Interviewer: How does a binder hold a surface where exposed aromatic rings sit among acidic side chains? The target is a phage head-tail adapter protein from Bacilli, and the binder is a 79-residue minibinder.

Target sequence: MSNYDHEVTLLGQTIVSDNLGNQTPVDSKNTILCEKLPVSRAEFYTAGANGMKPTLILKVHGFEYDNEAELLFDGVRYNIIKTYSPDFEEIELTCQVAMGRAGGSDEDKTG

Starting binder: SLDAFEENYDRMMEVAARDPEKGPRVRRFLSKLHAAVRKNRSGDFAWVIDFLRDFMRKVLRDNPEVLREQLRIIEEMEQ

Backbone model:
């Protein structure tokens, strides 16, 4: 019983080619439906041994994921550190909060 | 059948365009699903119908006219 009641924005880049063969990366955002899955104590404890502590697991439709490395969920930026695809229909994204420049003195990274 | 989705893809894309706010998101979903269906033709059509119905109800909940038309098309595909 899937409960896709949340939204997530996948953050990636698309390569655009023109008639001259020039390839230019273009930032992309793709907002899709997802289900928020619980993070078990075992997963929390085990992942922490590698210094990467998952704080979010999202289930999305598998065809909507194009190997993006980051996402926004509930206003928070995450790195996608692991994917698990049990079948063609769904994929689980294991995410860790991105501790980047949110609200710091550095400028936003755009384009 | 998966042929039913192919036959109605353009129709669903046109209906989505009638919602300028949500249309681009619906069309992106349909386009990606279309590519996935073509890539995995051995797949069960039931998951396509379930994903379409659930997606349309959630994304278009604030546009009942467009939602009804999409759901009607999906129901026809199931027939």
């Amino acid at each position: 019983m899937s409960n896709y009641d949340h939204e997530v924005t996948l953050l990636g880049q698309t390569i655009v080619s023109d008639n001259l063969g020039n390839q230019t990366p273009v930032d992309s955002k793709n907002t899709i439906l997802c289900e928020k899955l619980p993070v078990s104590r075992a997963e929390f404890y085990t992942a922490g041994a590698n210094g990467m502590k998952p704080t979010l697991i999202l289930k999305v439709h598998g065809f909507e994921y194009d190997n993006e490395a980051e996402l926004l969920f509930d206003g928070v930026r995450y790195n996608i550190i692991k994917t698990y695809s049990p079948d063609f229909e769904e994929i689980e994204l294991t995410c860790q909060v991105a501790m980047g420049r949110a609200g710091g003195s550095d400028e936003d990274k755009t384009g | 059948s998966l042929d039913a989705f192919e036959e109605n893809y353009d129709r669903m894309m046109e209906v989505a365009a009638r919602d300028p706010e949500k249309g681009p998101r619906v069309r992106r979903f349909l386009s990606k699903l279309h590519a996935a269906v073509r890539k995995n033709r051995s797949g069960d059509f039931a998951w396509v119908i379930d994903f379409l119905r659930d997606f349309m109800r959630k994304v278009l909940r604030d546009n009942p006219e467009v939602l009804r038309e999409q759901l009607r098309i999906i129901e026809e595909m199931e027939q």

Designer: It has to cover the rings while leaving the charges paired or in water. At the start, binder helices 2 and 3 meet around target F63, a binder loop reaches target F88, and basic side chains pair with target D5, E7 and D66. Every structure and binding effect here comes from computation, not experiment.

Interviewer: Does F29I with F51G do anything to binding at all?

Designer: Yes, it is predicted to weaken it. Binder F29 in helix 2 lies against target F63 and E64, and binder F51 in helix 3 against target H61, F63 and E89. The mutant has no reliable pose. Removing both rings probably uncovers F63, though neither substitution can be blamed individually.

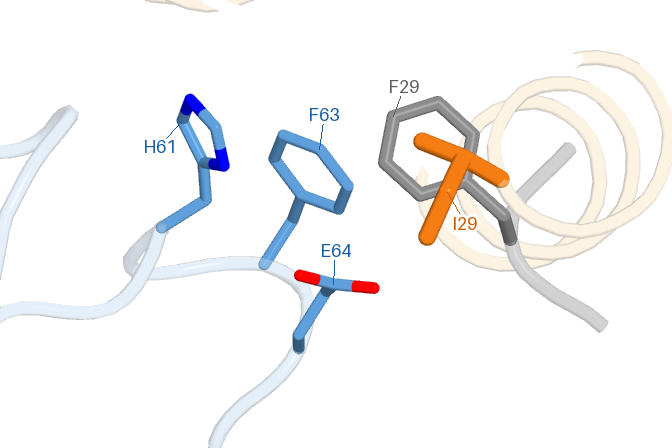
F29I beside target H61, F63 and E64, with the old side chain gray, the new one orange and target residues blue. These views use one predicted model apiece and draw its polar contacts as dashes; the description keeps to bonds found in a majority of the models.

Interviewer: Does R28T with F55H strengthen binding?

Designer: Yes, predicted binding strengthens, and this becomes the parent sequence. Binder R28 in helix 2 rests on target N30, which threonine only grazes. At position 55 in helix 3, either ring just brushes target L33. These contacts don't explain the gain.

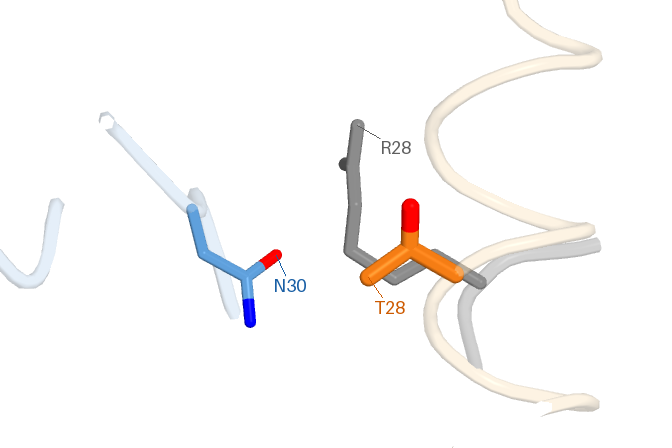
R28T beside target N30.

Interviewer: What is the impact of W47R with H55M on binding strength?

Designer: Computed binding strength decreases. Binder W47 in helix 3 covers target F63 and E89, whereas arginine hardly reaches E89. Methionine, like histidine, only skims target L33. The lost tryptophan surface is the likelier cause, but the pair doesn't isolate it.

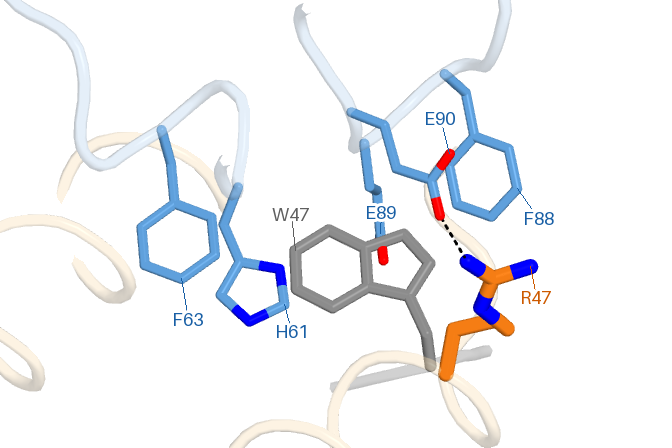
W47R beside target H61, F63, F88 and E89.

Interviewer: Suppose I claim that R25K binds better than the parent sequence. Do you agree?

Designer: I disagree; it is predicted to bind far worse. Binder R25 in helix 2 forms a salt bridge with target E7, lies against target T31 and hydrogen-bonds to its backbone. The lysine mutant cannot be placed confidently. Charge alone seems insufficient, perhaps because arginine's broad guanidinium group can serve both partners at once.

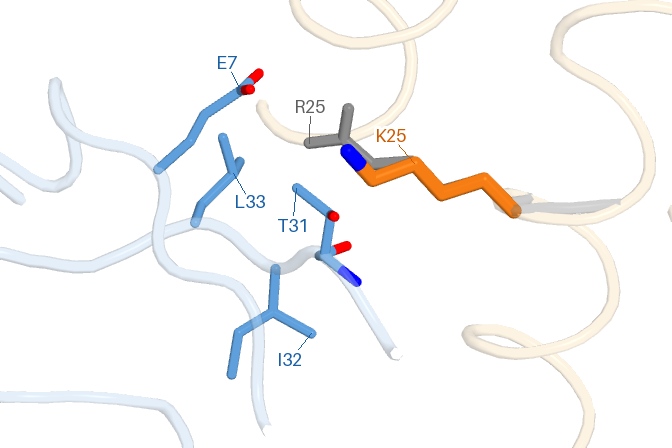
R25K laid onto the parent's pose, beside target E7 and T31.

Interviewer: True or false: R25K with L33G binds less tightly than the parent sequence.

Designer: True, far less tightly in the prediction, with no dependable pose. Binder L33 in helix 2 normally touches target F63. Glycine removes that side chain and may loosen the helix, but R25K alone already costs heavily, so glycine's share is unknown.

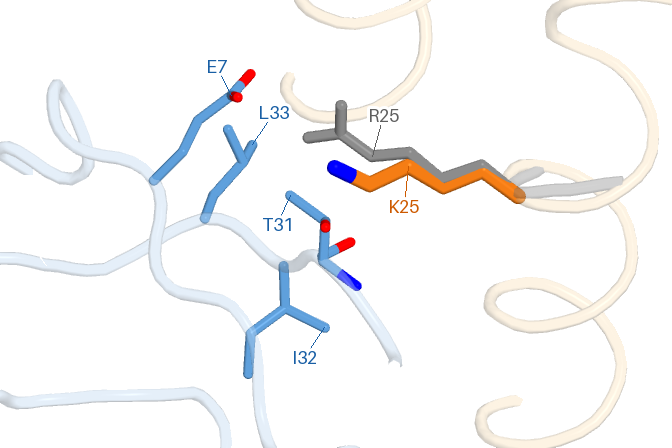
R25K from the double mutant, laid onto the parent's pose near target E7 and T31.

Interviewer: Does R25Y affect binding at all?

Designer: Yes, it greatly weakens modelled binding, and the pose is unresolved. Tyrosine cannot form the salt bridge to target E7, and its rigid ring probably struggles to reproduce arginine's hydrogen bond to the target T31 backbone.

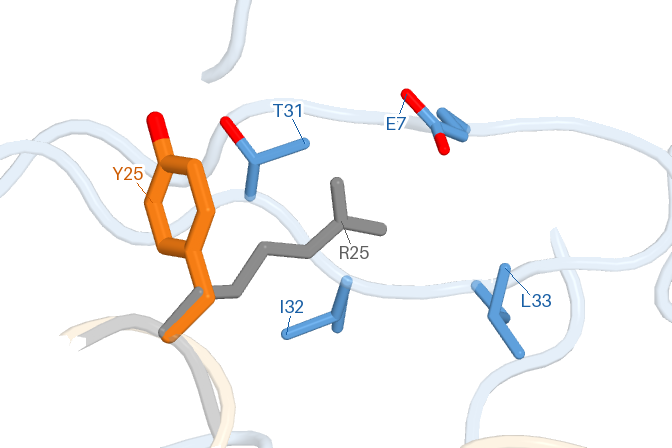
R25Y laid onto the parent's pose, beside target E7 and T31.

Interviewer: Does G43I strengthen the binder's hold?

Designer: Yes, it is expected to strengthen it. Binder G43 sits in a loop and makes no lasting target contact, while isoleucine reaches target F88. Covering that exposed ring with a hydrophobic side chain plausibly explains the gain. G43I joins R28T and F55H in the parent sequence.

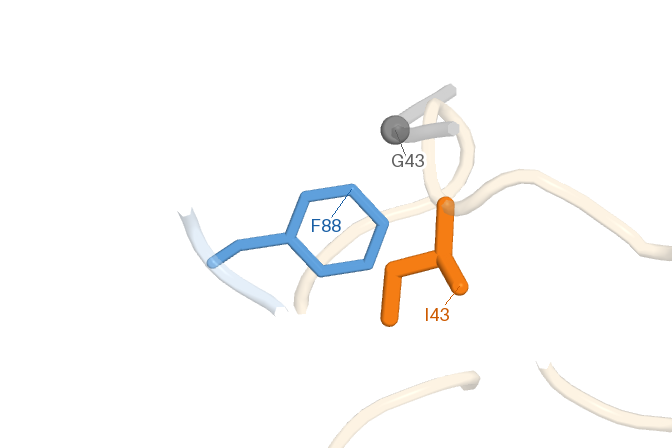
G43I beside target F88.

Interviewer: How does F29N with K32S affect binding strength?

Designer: Predicted strength falls sharply. In helix 2, binder F29 and K32 both lean on target F63 and E64, and K32 also forms a salt bridge with target D66. The mutant yields no trustworthy pose. Short polar replacements probably sacrifice both packing and charge pairing, though their effects can't be separated.

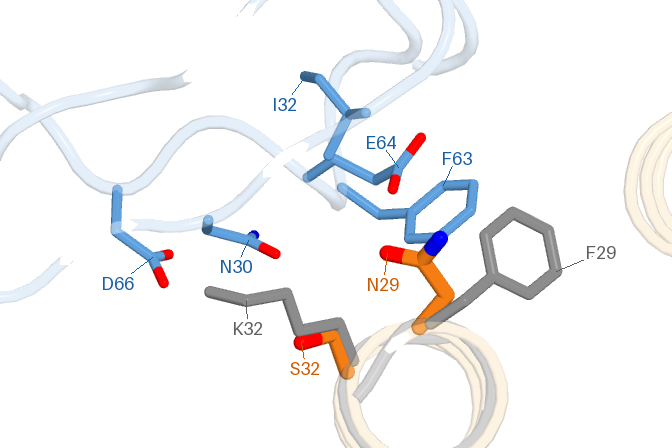
K32S and F29N laid onto the parent's pose, near target F63, E64 and D66.

Interviewer: My claim is that K32E with L33I makes a better binder. Agree or disagree?

Designer: Disagree; its computed binding is far worse, and its placement uncertain. Glutamate would put a negative charge where lysine pairs with target D66. Isoleucine branches closer to the backbone than leucine and may fit target F63 differently. Either could contribute.

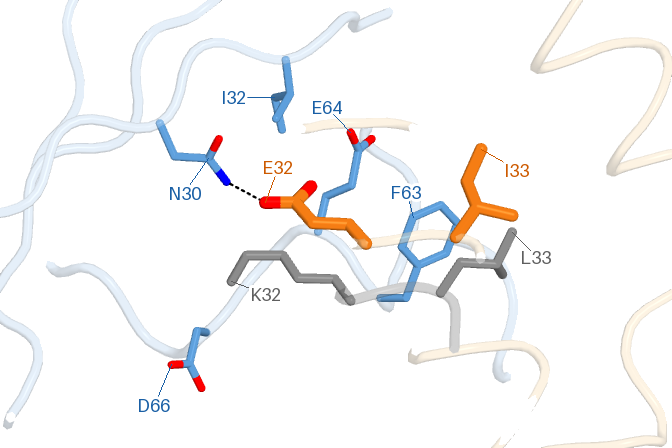
K32E and L33I near target F63, E64 and D66.

Interviewer: True or false: K32L binds less tightly than the parent sequence.

Designer: True, it is predicted to bind much less tightly, and no convincing pose emerges. Leucine offers hydrocarbon for target F63 and E64, but no charge for target D66. This single substitution suggests that the salt bridge matters.

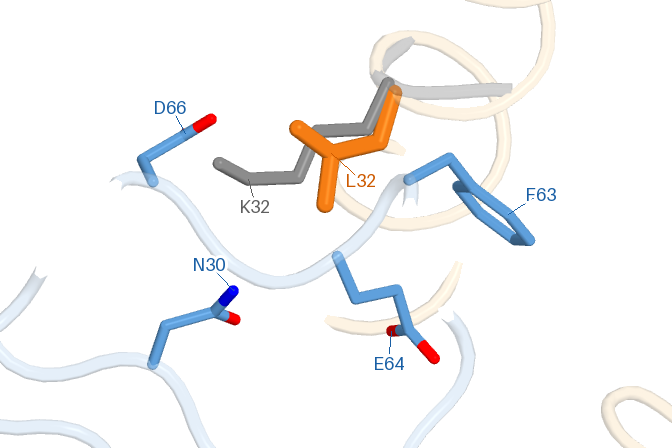
K32L laid onto the parent's pose, near target F63, E64 and D66.

Interviewer: Does K58L do anything to binding?

Designer: Yes, predicted binding weakens greatly. Binder K58 in helix 3 hydrogen-bonds to the target Y4 backbone, pairs with target D5 and rests on target L33. Leucine keeps only the last contact, and the pose shifts. Binder A36 gains target F63 and binder W47 gains H61 and F63, but binder F29 leaves F63 and E64, and binder F51 leaves E89. Lysine's polar tip may hold the binder in register.

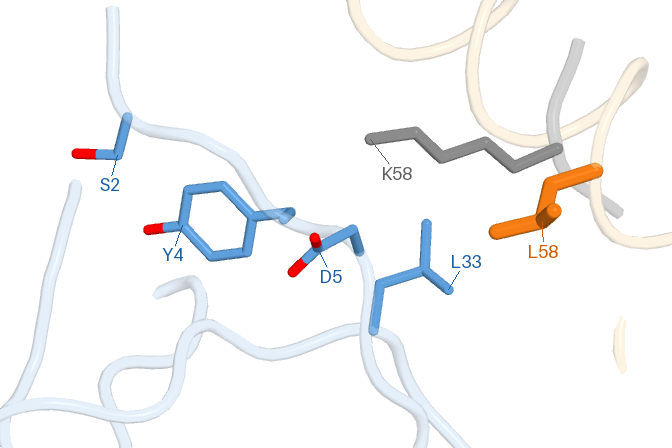
K58L beside target Y4, D5 and L33.

Interviewer: Does R25L with F29N strengthen binding?

Designer: No, modelled binding gets much weaker. Leucine still touches target E7 and T31, without arginine's salt bridge or hydrogen bond. Asparagine bonds to the T31 backbone instead of covering target F63 and E64. Elsewhere, binder K22 pairs with E7, and binder T28 and K32 meet target N30. That apparently cannot compensate, especially as the salt bridges to target D66 and D5 disappear, along with binder F51's contact with target E89.

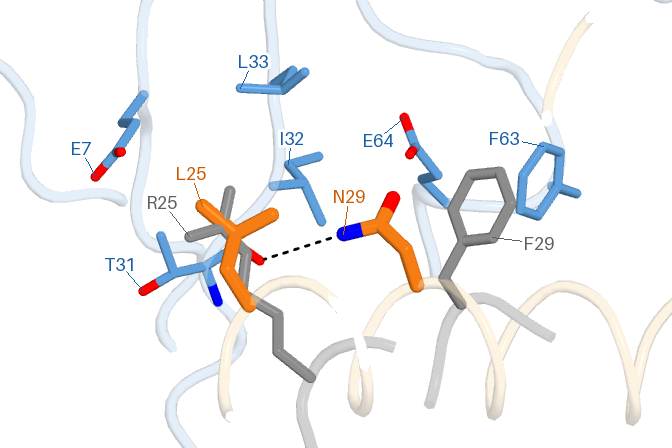
R25L and F29N near target E7, T31, F63 and E64.

Interviewer: What impact does K58A have on binding strength?

Designer: It decreases in the prediction. Alanine retains contact with target L33 but loses the bonds to target Y4 and D5, again implicating lysine's charged tip. The penalty is milder than leucine's, possibly because the remaining interface isn't rearranged.

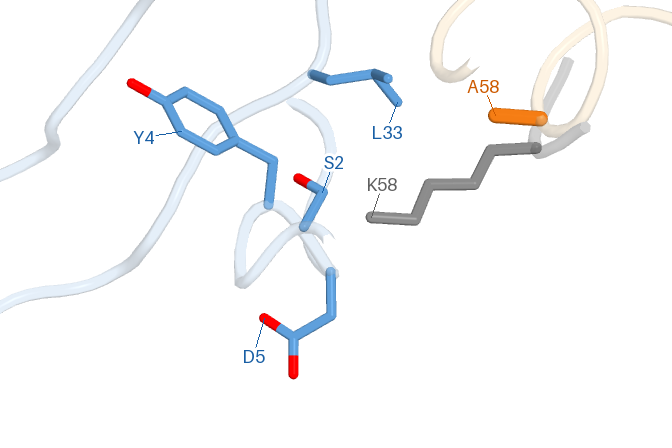
K58A beside target Y4, D5 and L33.

Interviewer: Would you agree that K58E binds better than the parent sequence?

Designer: No, it is expected to bind far worse. Glutamate still touches target L33, but loses the Y4 and D5 bonds and sits near target E7, where like charges probably repel. Contacts around target F63 reshuffle as they do with K58L.

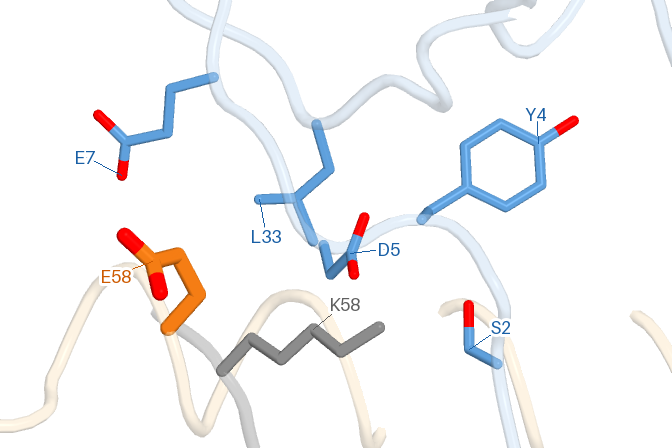
K58E beside target Y4, D5, E7 and L33.

Interviewer: True or false: the binder's L33D mutant binds less tightly than the parent sequence.

Designer: True, its computed binding is far weaker, with no well-defined pose. Leucine lies against target F63, and burying aspartate there would probably strip water from a charge without supplying a partner.

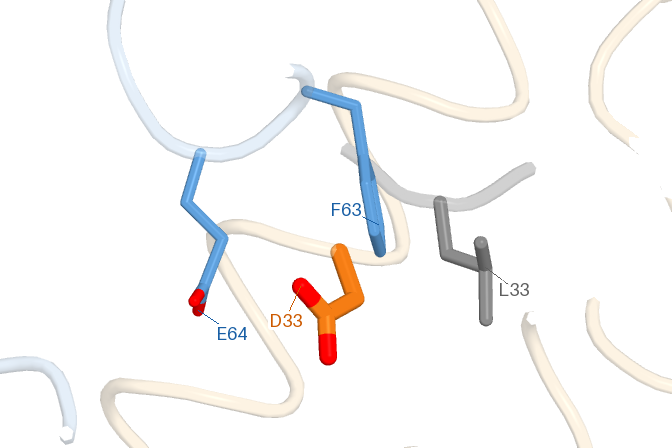
Binder L33D beside target F63 and E64.

Interviewer: Does F51V change binding at all?

Designer: Yes, it is predicted to strengthen it, so it enters the parent sequence. Valine keeps phenylalanine's contacts with target H61 and F63 and gives up E89, while binder W47 settles against F63. A smaller hydrophobic residue may leave the tryptophan room. That W47 contact also appears with K58L and K58E, however, so it is no guarantee by itself.

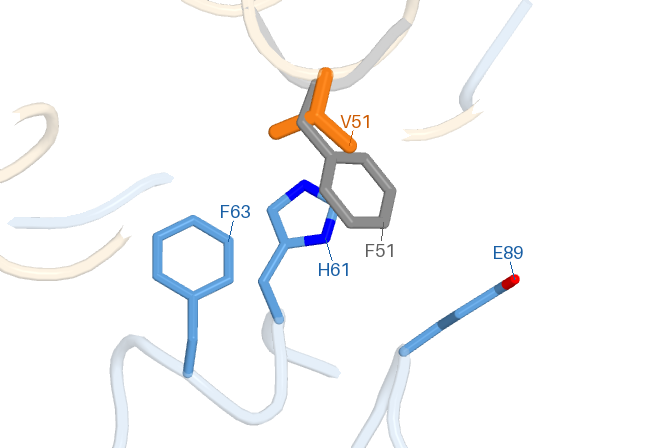
F51V beside target H61, F63 and E89.

Interviewer: Which design ranks best overall?

Designer: The one carrying R28T, G43I, F51V and F55H. Its predicted binding is far better than the starting binder's, and its interface is confidently modelled.

Final binder: SLDAFEENYDRMMEVAARDPEKGPRVRTFLSKLHAAVRKNRSIDFAWVIDVLRDHMRKVLRDNPEVLREQLRIIEEMEQ

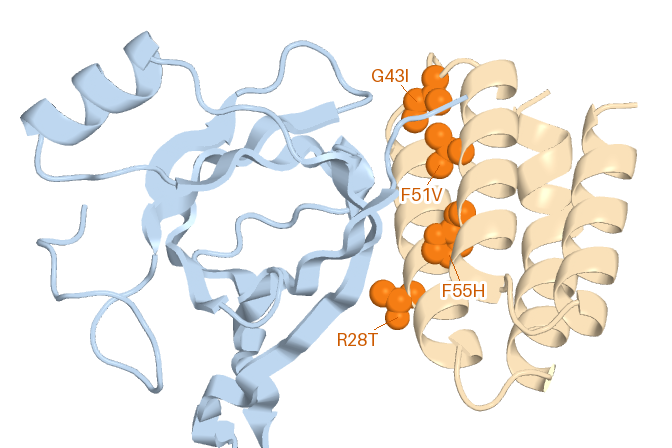
The final complex, with the target pale blue, the binder pale orange and side chains that differ from the start as orange spheres.

Interviewer: What does this target want from a binder?

Designer: The predictions favor a hydrophobic center held by specific positive side chains. Binder F29, L33, W47 and V51 surround target F63, while binder I43 and W47 cover target F88. Position 43 does better with isoleucine than glycine, and 51 with compact valine than phenylalanine.

Around that center, they favor arginine at binder 25 for target E7 and the T31 backbone, lysine at 32 for target D66, and lysine at 58 for target D5 and the Y4 backbone. Binder D54 also hydrogen-bonds to target S2, though no mutant tests it. They argue against neutral or acidic replacements for those basic residues, against even lysine at 25, and against putting charge into the hydrophobic patch that faces target F63.